# Fitting a minibinder to a bacterial PUA-like domain

How does a small protein hold on to a surface that mixes oily side chains, exposed backbone and positive charge? That is the problem posed by this site on a bacterial rRNA small subunit methyltransferase F RNA-binding PUA-like domain-containing protein. Every structure and binding effect here is a computer model's estimate, and none is measured.

The target sequence is MAGEDDRRQVFSRVERRFGISESVFDDYLLFKRKRSWWLLRNTPLLQSASRFKVAGIGLRAFQQVGKYVKPSTRMIQMFGHLATKASVEMDEVQLHKLVGGDPVNAELDMEDGYVILSFEGYILGLGLLIDGRIHSQIPRKELSFS

The starting 68-residue minibinder is NPPLLDEKELEENEPELIELLRAVAPGPGLMELEQLYKNKDGKEKSVTYTIEVDEDRKIIKIKKKINN

A model of the two together, with the target as the first chain:
């Protein structure tokens, strides 16, 4: 189970980039395995289910990728609606380019890094902003279903 | 390849496990849960459950892998 410093580092970086409050995660345990962080709901059943002696893991929510904390698609689907920053609404032309595997030019007033992609108010998944271009981080098989 | 478990059979035989898995799931999707136990020789072993849950935290798929 991740310590207090690890929780603060991960969740403060998430709050700084996406505006998702650290307090959103108060009901979750955070577990670190190698370069990934996992979420598990904190429930009294963990203590009362002593014969199962849970070591954790849960849902993989973040991965350290170089200097970035990369959210997983599941994390974005669960918490992305709470984001106040780094959310980018796609139009139809941009979505078509992303589905085709092409980066999308973007005039964004934000630092390079991960962004949340949406279309018509629905969260698509994760993108990566580098040098004024957004590259899809959505698994290709999910993009090919229109 | 870990075999798929029948959720209905598991609920009947291991209701405490199913209740725990539903309670700890953060939301819909795939998750893993590692359970530690000691075998007859006192050696610590683990079981990994790979679970897919729906929006109501109902288990759609569950696989069990015994680790060494």
């Amino acid at each position: 189970m991740a310590g207090e410093d690890d929780r603060r580092q991960v969740f403060s970086r998430v709050e700084r980039r996406f505006g998702i409050s650290e307090s959103v995660f108060d009901d979750y345990l955070l577990f670190k395995r190698k370069r990934s962080w996992w979420l598990l709901r904190n429930t009294p059943l963990l203590q009362s289910a002593s014969r199962f002696k849970v070591a954790g893991i849960g849902l993989r929510a973040f991965q350290q990728v170089g200097k970035y904390v990369k959210p997983s698609t599941r994390m974005i689907q669960m918490f992305g609606h709470l984001a106040t920053k780094a959310s980018v609404e796609m139009d139809e032309v941009q979505l078509h380019k992303l589905v085709g595997g092409d980066p999308v030019n973007a005039e964004l007033d934000m630092e390079d890094g991960y962004v949340i992609l949406s279309f018509e108010g629905y969260i698509l998944g994760l993108g990566l902003l580098i040098d004024g271009r957004i590259h899809s981080q959505i698994p290709r098989k999910e993009l090919s279903f229109s | 390849n870990p075999p798929l478990l029948d959720e209905k059979e598991l609920e009947e035989n291991e209701p405490e496990l199913i209740e725990l898995l539903r309670a700890v799931a953060p939301g819909p999707g795939l998750m893993e849960l590692e359970q530690l136990y000691k075998n007859k020789d006192g050696k610590e072993k683990s079981v990994t459950y790979t679970i897919e849950v729906d929006e109501d935290r109902k288990i759609i798929k569950i696989k069990k892998k015994i680790n060494n």

The binder lays its first helix across the target's L45, L46, A49 and F52, and pairs its first strand with the target's backbone between K53 and G58. Each variant makes one change to the parent, the best design so far.

## The charged rim and the paired strand

Will changing R to H at position 57 let the binder engage the target more strongly? The arginine sits in a binder loop near the target's R41, which is also positive. Yes, much more strongly, the model predicts, and this variant becomes the parent. Histidine only grazes R41, while the binder's E34 gains a salt bridge to the target's R60. A mostly neutral side chain probably relieves the repulsion between the arginines.

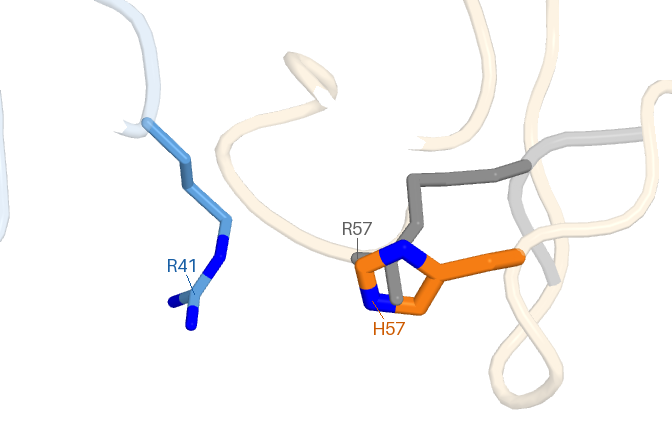
R to H at position 57 beside the target's R41, with the old side chain gray, the new one orange and the target's residues blue. These views use one predicted model apiece and draw its polar contacts as dashes; the text counts only contacts that most of the models share.

Would Q to L at position 35 hurt the binder's grip? This strand glutamine hydrogen-bonds to the backbone of the target's F52. Yes, it is predicted to weaken binding. Leucine rests against the target's F52 and V54 but cannot make that bond, and the binder's helix loses contact with the target's I57. The added oily contact apparently does not cover those losses.

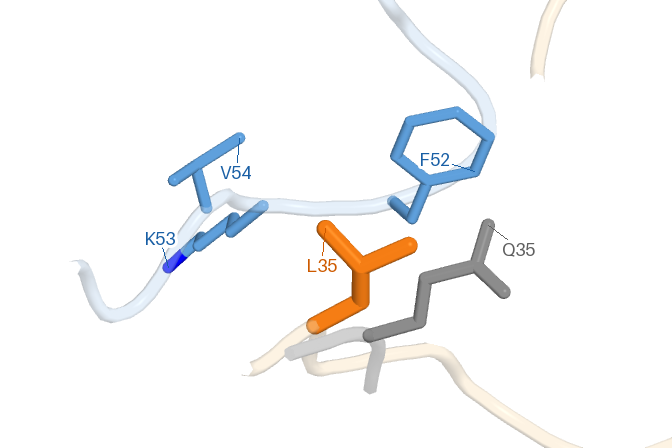
Q to L at position 35 near the target's F52, K53 and V54, with the old binder laid onto the new pose.

What verdict would you give E to T at position 32? This strand glutamate lies against the target's W38, pairs backbones with G58 and forms a salt bridge with R60. Strongly unfavourable: predicted binding falls a long way. Threonine keeps the W38 and G58 contacts, but neither it nor the binder's E34 bridges to R60. Negative charge seems to matter here.

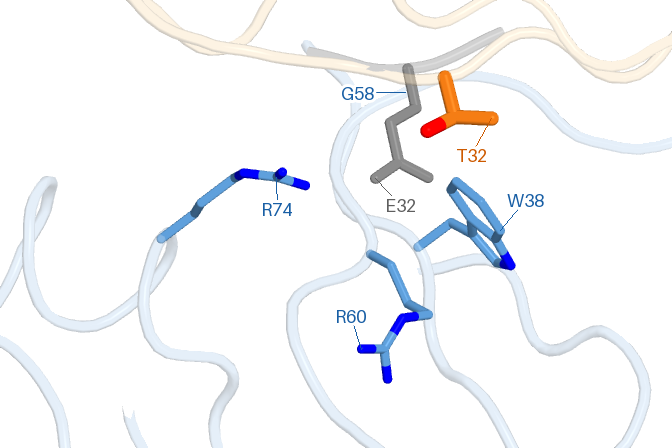
E to T at position 32 with the target's W38, G58, R60 and R74.

## The helix tip and the ends of the strand

True or false: with V to D at position 24, the binder no longer binds as well as the parent. This helix valine nestles among the target's L40, L46 and I57, and its backbone hydrogen-bonds to that of R41. True, it is expected to bind far less well. The model cannot place the variant reliably, so its contacts are unknown. Burying a charge among oily residues is the likely cost.

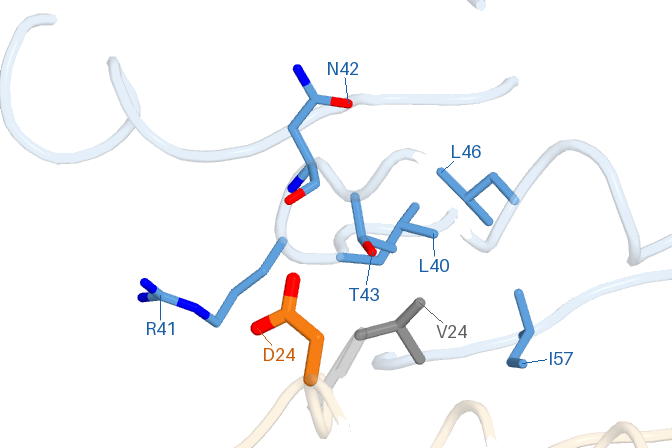
V to D at position 24 near the target's L40, R41, L46 and I57, with the variant laid onto the parent's pose.

Will L to M at position 30 strengthen the interaction? This leucine, early in the binder's strand, leans on the target's R74. No, computed binding is much weaker. Methionine only brushes the target's L59 and R74, and the binder's E32 and E34 lose their salt bridges to R60. Leucine's particular shape may help seat this end of the strand.

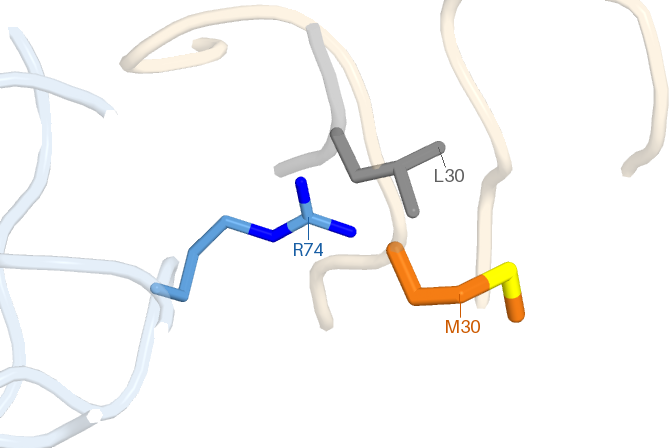
L to M at position 30 beside the target's R74.

Would L to F at position 36 loosen the binder's hold? At the strand's other end, this leucine touches the target's A55 and pairs backbones with K53. Yes, predicted binding weakens sharply. Phenylalanine keeps both interactions and also lies against K53, so the contacts do not explain the drop.

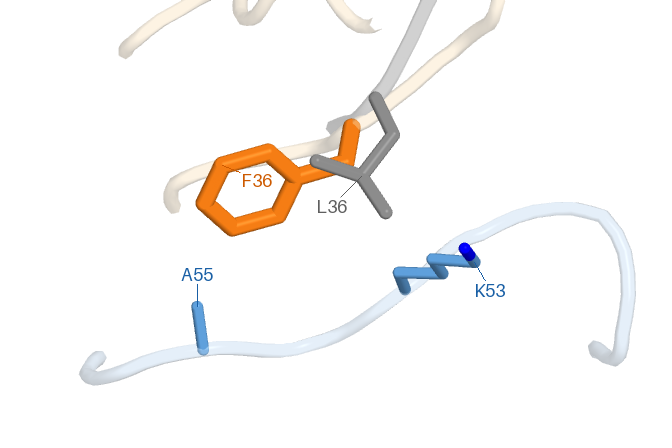
L to F at position 36 near the target's K53 and A55, with the old binder laid onto the new pose.

## From the helix through the loop to the strand

What is your verdict on M to H at position 31? This strand methionine covers the target's G58. Unfavourable: modelled binding goes down. Histidine touches both G58 and L59, but the binder's P26 loses a backbone hydrogen bond to the target's Y28, and the binder's E34 loses its bridge to R60. A rigid ring may fit less easily than methionine's flexible chain.

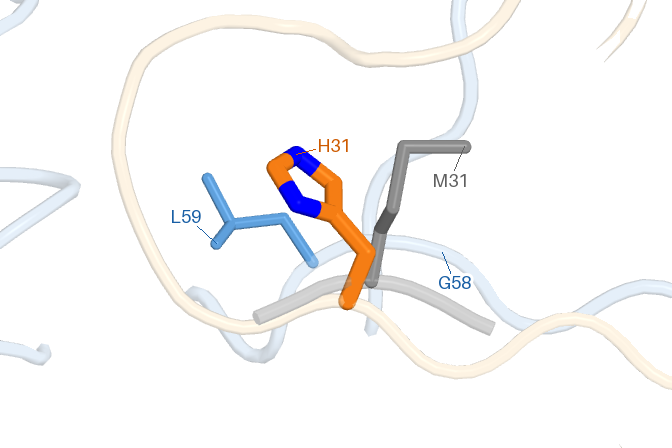
M to H at position 31 near the target's G58 and L59, with the old binder laid onto the new pose.

True or false: P to M at position 28 leaves the binder weaker than the parent. This loop proline just skims the target's M78. True, it is predicted to bind far less well. Methionine makes equally faint contact, while the binder's E34 and Q35 lose their links to the target's R60 and F52. Proline's stiffness may matter for shaping the loop that leads into the strand.

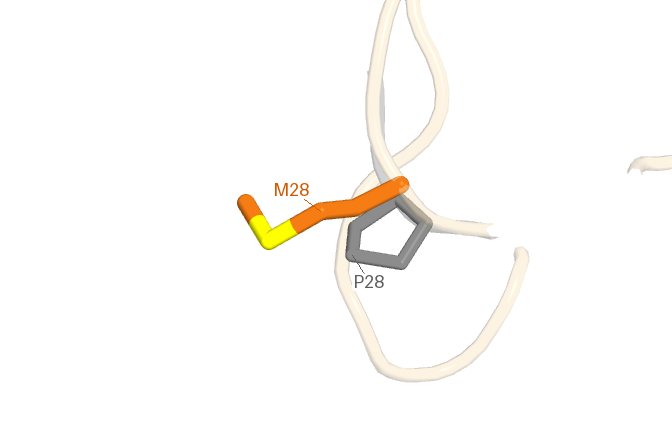
P to M at position 28, with no target residue close enough to be drawn.

Will E to P at position 19 make the binder engage more strongly? This helix glutamate rests against the target's L45. No, less strongly, by the model's estimate. Proline hardly reaches L45, although the binder's A25 gains a backbone hydrogen bond to the target's R41. Proline lacks the backbone hydrogen that a helix relies on, so it probably disturbs this one.

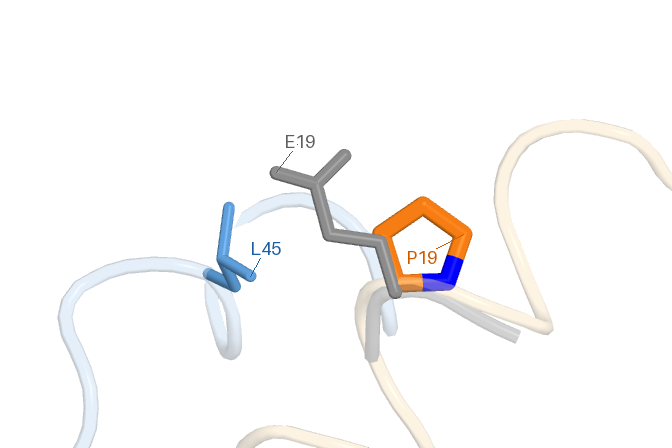
E to P at position 19 beside the target's L45.

Would L to I at position 30 hurt the grip? This is again the leucine against the target's R74. Yes, binding is expected to weaken. Isoleucine leaves R74 and merely grazes the target's L59, while the binder's helix gains contacts with R51 and F52 but loses I57. As with methionine, being oily and similar in size seems insufficient without leucine's shape.

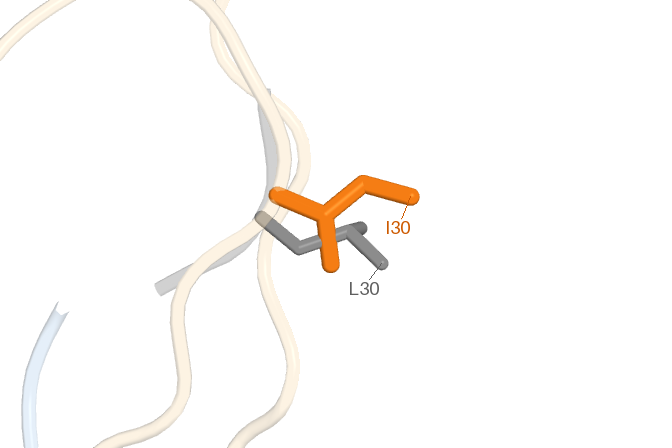
L to I at position 30, with the old binder laid onto the new pose and no target residue close enough to be drawn.

How would you judge L to Q at position 33? This mid-strand leucine sits against the target's V54 and I57. Very unfavourable: predicted binding drops steeply. No dependable model of the complex emerges, so new contacts cannot be described. Glutamine probably fails to supply the hydrophobic packing that this spot needs.

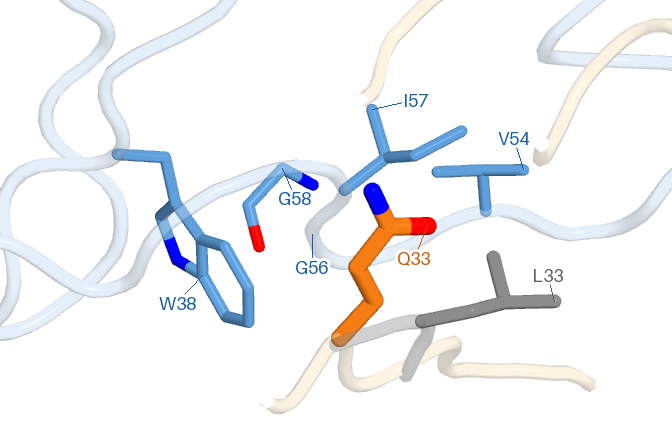
L to Q at position 33 near the target's V54, G56 and I57, with the variant laid onto the parent's pose.

## Around the target's R51 and F52

True or false: with E to K at position 16, the binder falls behind the parent. This helix glutamate forms a salt bridge with the target's R51 and touches F52. False, it is predicted to bind better, and it becomes the parent. Lysine gives up the bridge and scarcely meets F52, but the binder's P2 now settles against the target's R51, F52 and K53. This new packing by the binder's N-terminal tail may outweigh the lost charge pair.

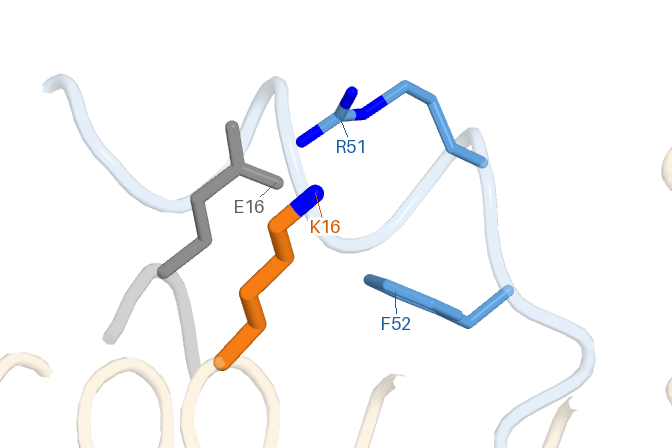
E to K at position 16 near the target's R51 and F52.

Will P to Y at position 2 tighten the interaction? This is the tail proline lying against the target's R51, F52 and K53. No, computed binding is about as strong, and the parent stays. Tyrosine touches the target's S50 and R51, and its backbone hydrogen-bonds to K53. One set of contacts seems to trade evenly for the other.

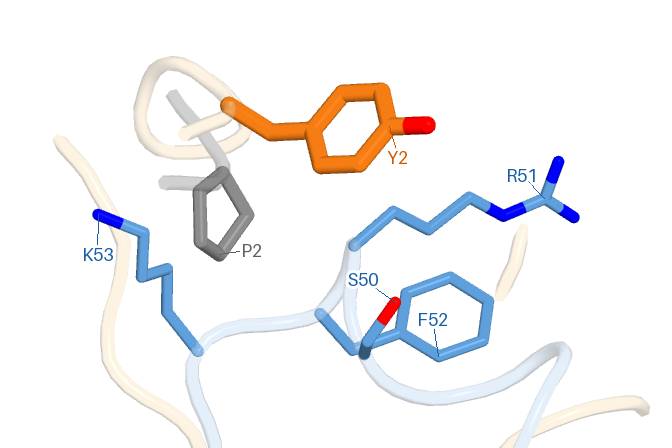
P to Y at position 2 with the target's S50, R51, F52 and K53.

## The middle of the strand

Would M to I at position 31 weaken the hold? In the current parent, methionine lies over the target's G58 and L59. Yes, the model expects weaker binding. Isoleucine touches the same residues, and the binder's P26 gains contact with the target's M78, so the contacts offer no clear explanation. Like histidine, it may be less adaptable than an unbranched chain.

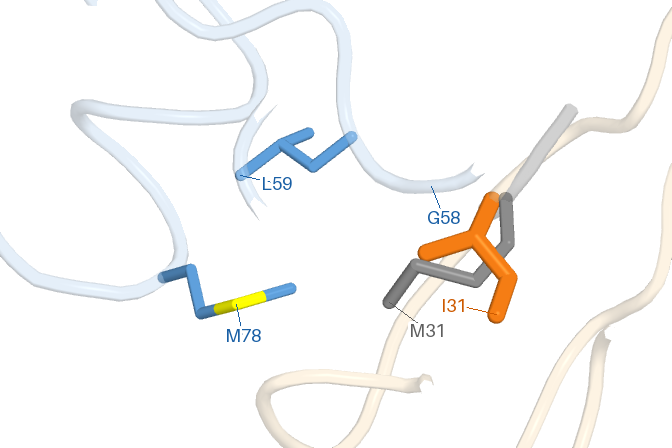
M to I at position 31 near the target's G58, L59 and M78.

What verdict does L to P at position 33 deserve? The leucine here fills the space by the target's V54 and I57. Unfavourable: predicted binding declines. Proline only skims the target from V54 to I57, and the binder's P2 and L30 lose contacts, although its helix gains some. Together with glutamine, this suggests a need for a side chain that is both oily and long enough. Proline also suits strands poorly.

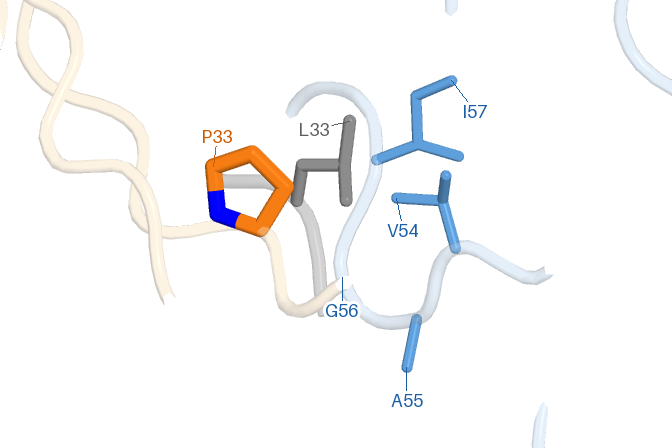
L to P at position 33 with the target's V54, A55, G56 and I57.

True or false: E to L at position 32 makes the binder weaker than the parent. The glutamate contacts the target's W38 and G58 and bridges to R60. True, it is modelled to bind less well. Leucine preserves the W38 contact and the backbone pairing with G58 but cannot form a salt bridge. As with threonine, the missing charge is the likely reason.

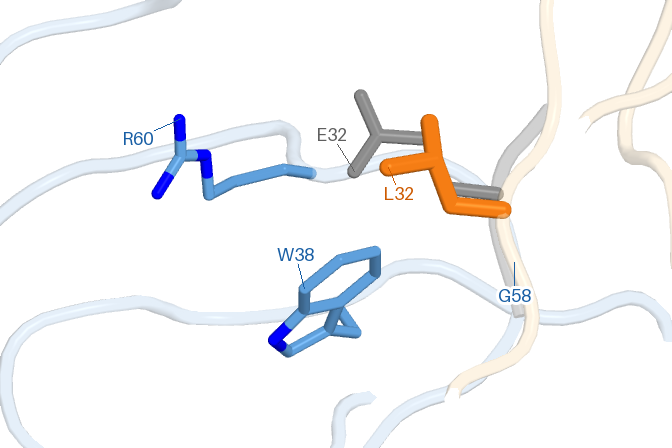
E to L at position 32 with the target's W38, G58 and R60.

Will M to L at position 31 give stronger binding? The methionine spans the target's G58 and L59. No, the prediction is for weaker binding. Leucine keeps only the G58 contact, and the binder's neighbouring E32 loses its bridge to the target's R60. With histidine and isoleucine also falling short, methionine's long, flexible chain appears to fit best.

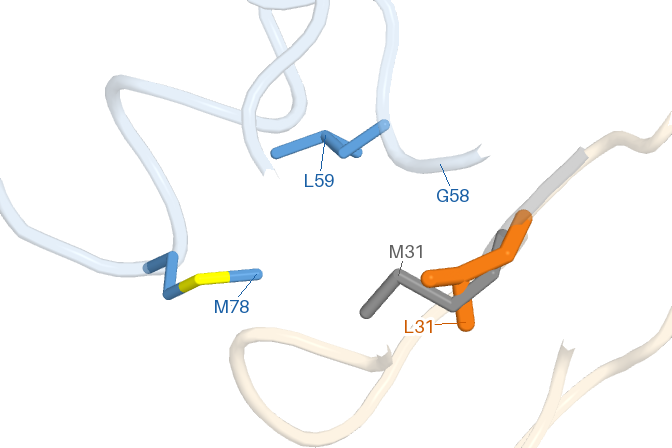
M to L at position 31 near the target's G58, L59 and M78.

Would E to D at position 32 hurt the binder's grip? The glutamate still touches the target's W38, pairs with G58 and bridges to R60. No, it is predicted to improve it, and this variant becomes the parent. Aspartate retains the W38 and G58 contacts but forms its salt bridge with the target's R74 instead. Unlike threonine and leucine, it keeps the charge, and its shorter chain may position that charge better.

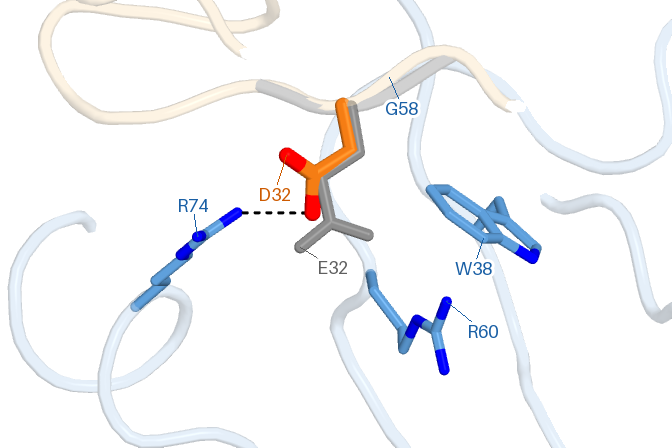
E to D at position 32 with the target's W38, G58, R60 and R74.

## The helix beside the target's T43

What would you say of A to Q at position 23? This helix alanine only lightly touches the target's R41, T43 and L45. Neutral: predicted binding is essentially flat, and the parent stays. Glutamine hydrogen-bonds to T43 and rests against L45. The gain may be offset by the cost of taking a flexible polar side chain away from water.

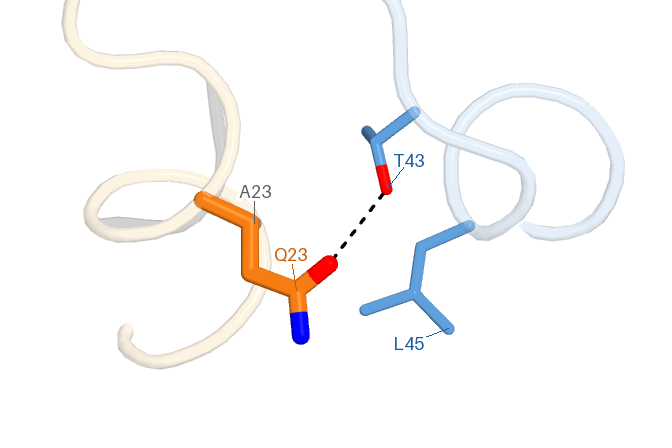
A to Q at position 23 beside the target's T43 and L45.

## What this target wants

The best design carries R to H at position 57, E to K at position 16 and E to D at position 32. Its interface is confidently modelled, and it is predicted to bind far better than the starting design.

Its sequence is NPPLLDEKELEENEPKLIELLRAVAPGPGLMDLEQLYKNKDGKEKSVTYTIEVDEDHKIIKIKKKINN

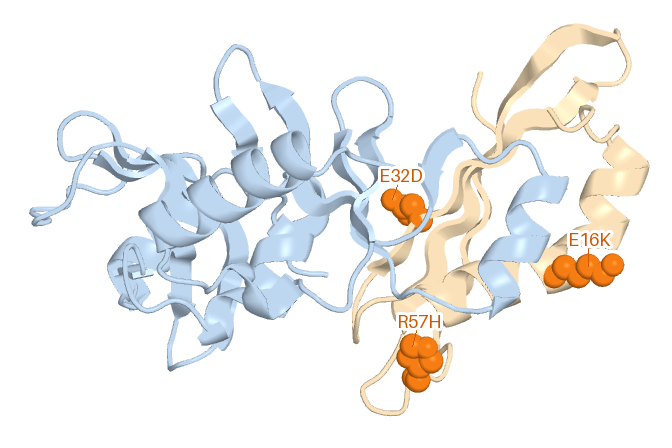
The whole final complex, with the target pale blue, the binder pale orange and the side chains that differ from the start as orange spheres.

The predictions favor a hydrophobic core, with the binder's V24 and L33, alongside L20, covering the target's L40, L46, V54 and I57. Next to it, the binder's strand pairs backbones with the target through positions 32, 34 and 36. Along that strand they favor leucine at 30 and 36, methionine at 31, a hydrogen-bonding glutamine at 35 and an acid at 32, preferably aspartate reaching the target's R74.

At the edges, they favor histidine over arginine at binder position 57, near the target's R41, and proline in the loop at 28. Lysine is preferred to glutamate at 16, where the change comes with the tail settling against the target's R51, F52 and K53. Positions 2 and 23 each tolerate the larger side chain tried.

The predictions argue against polar or charged side chains at 24 and 33, proline at 19 or 33, a neutral residue at 32, and swapping the strand's oily residues for others merely because they look similar.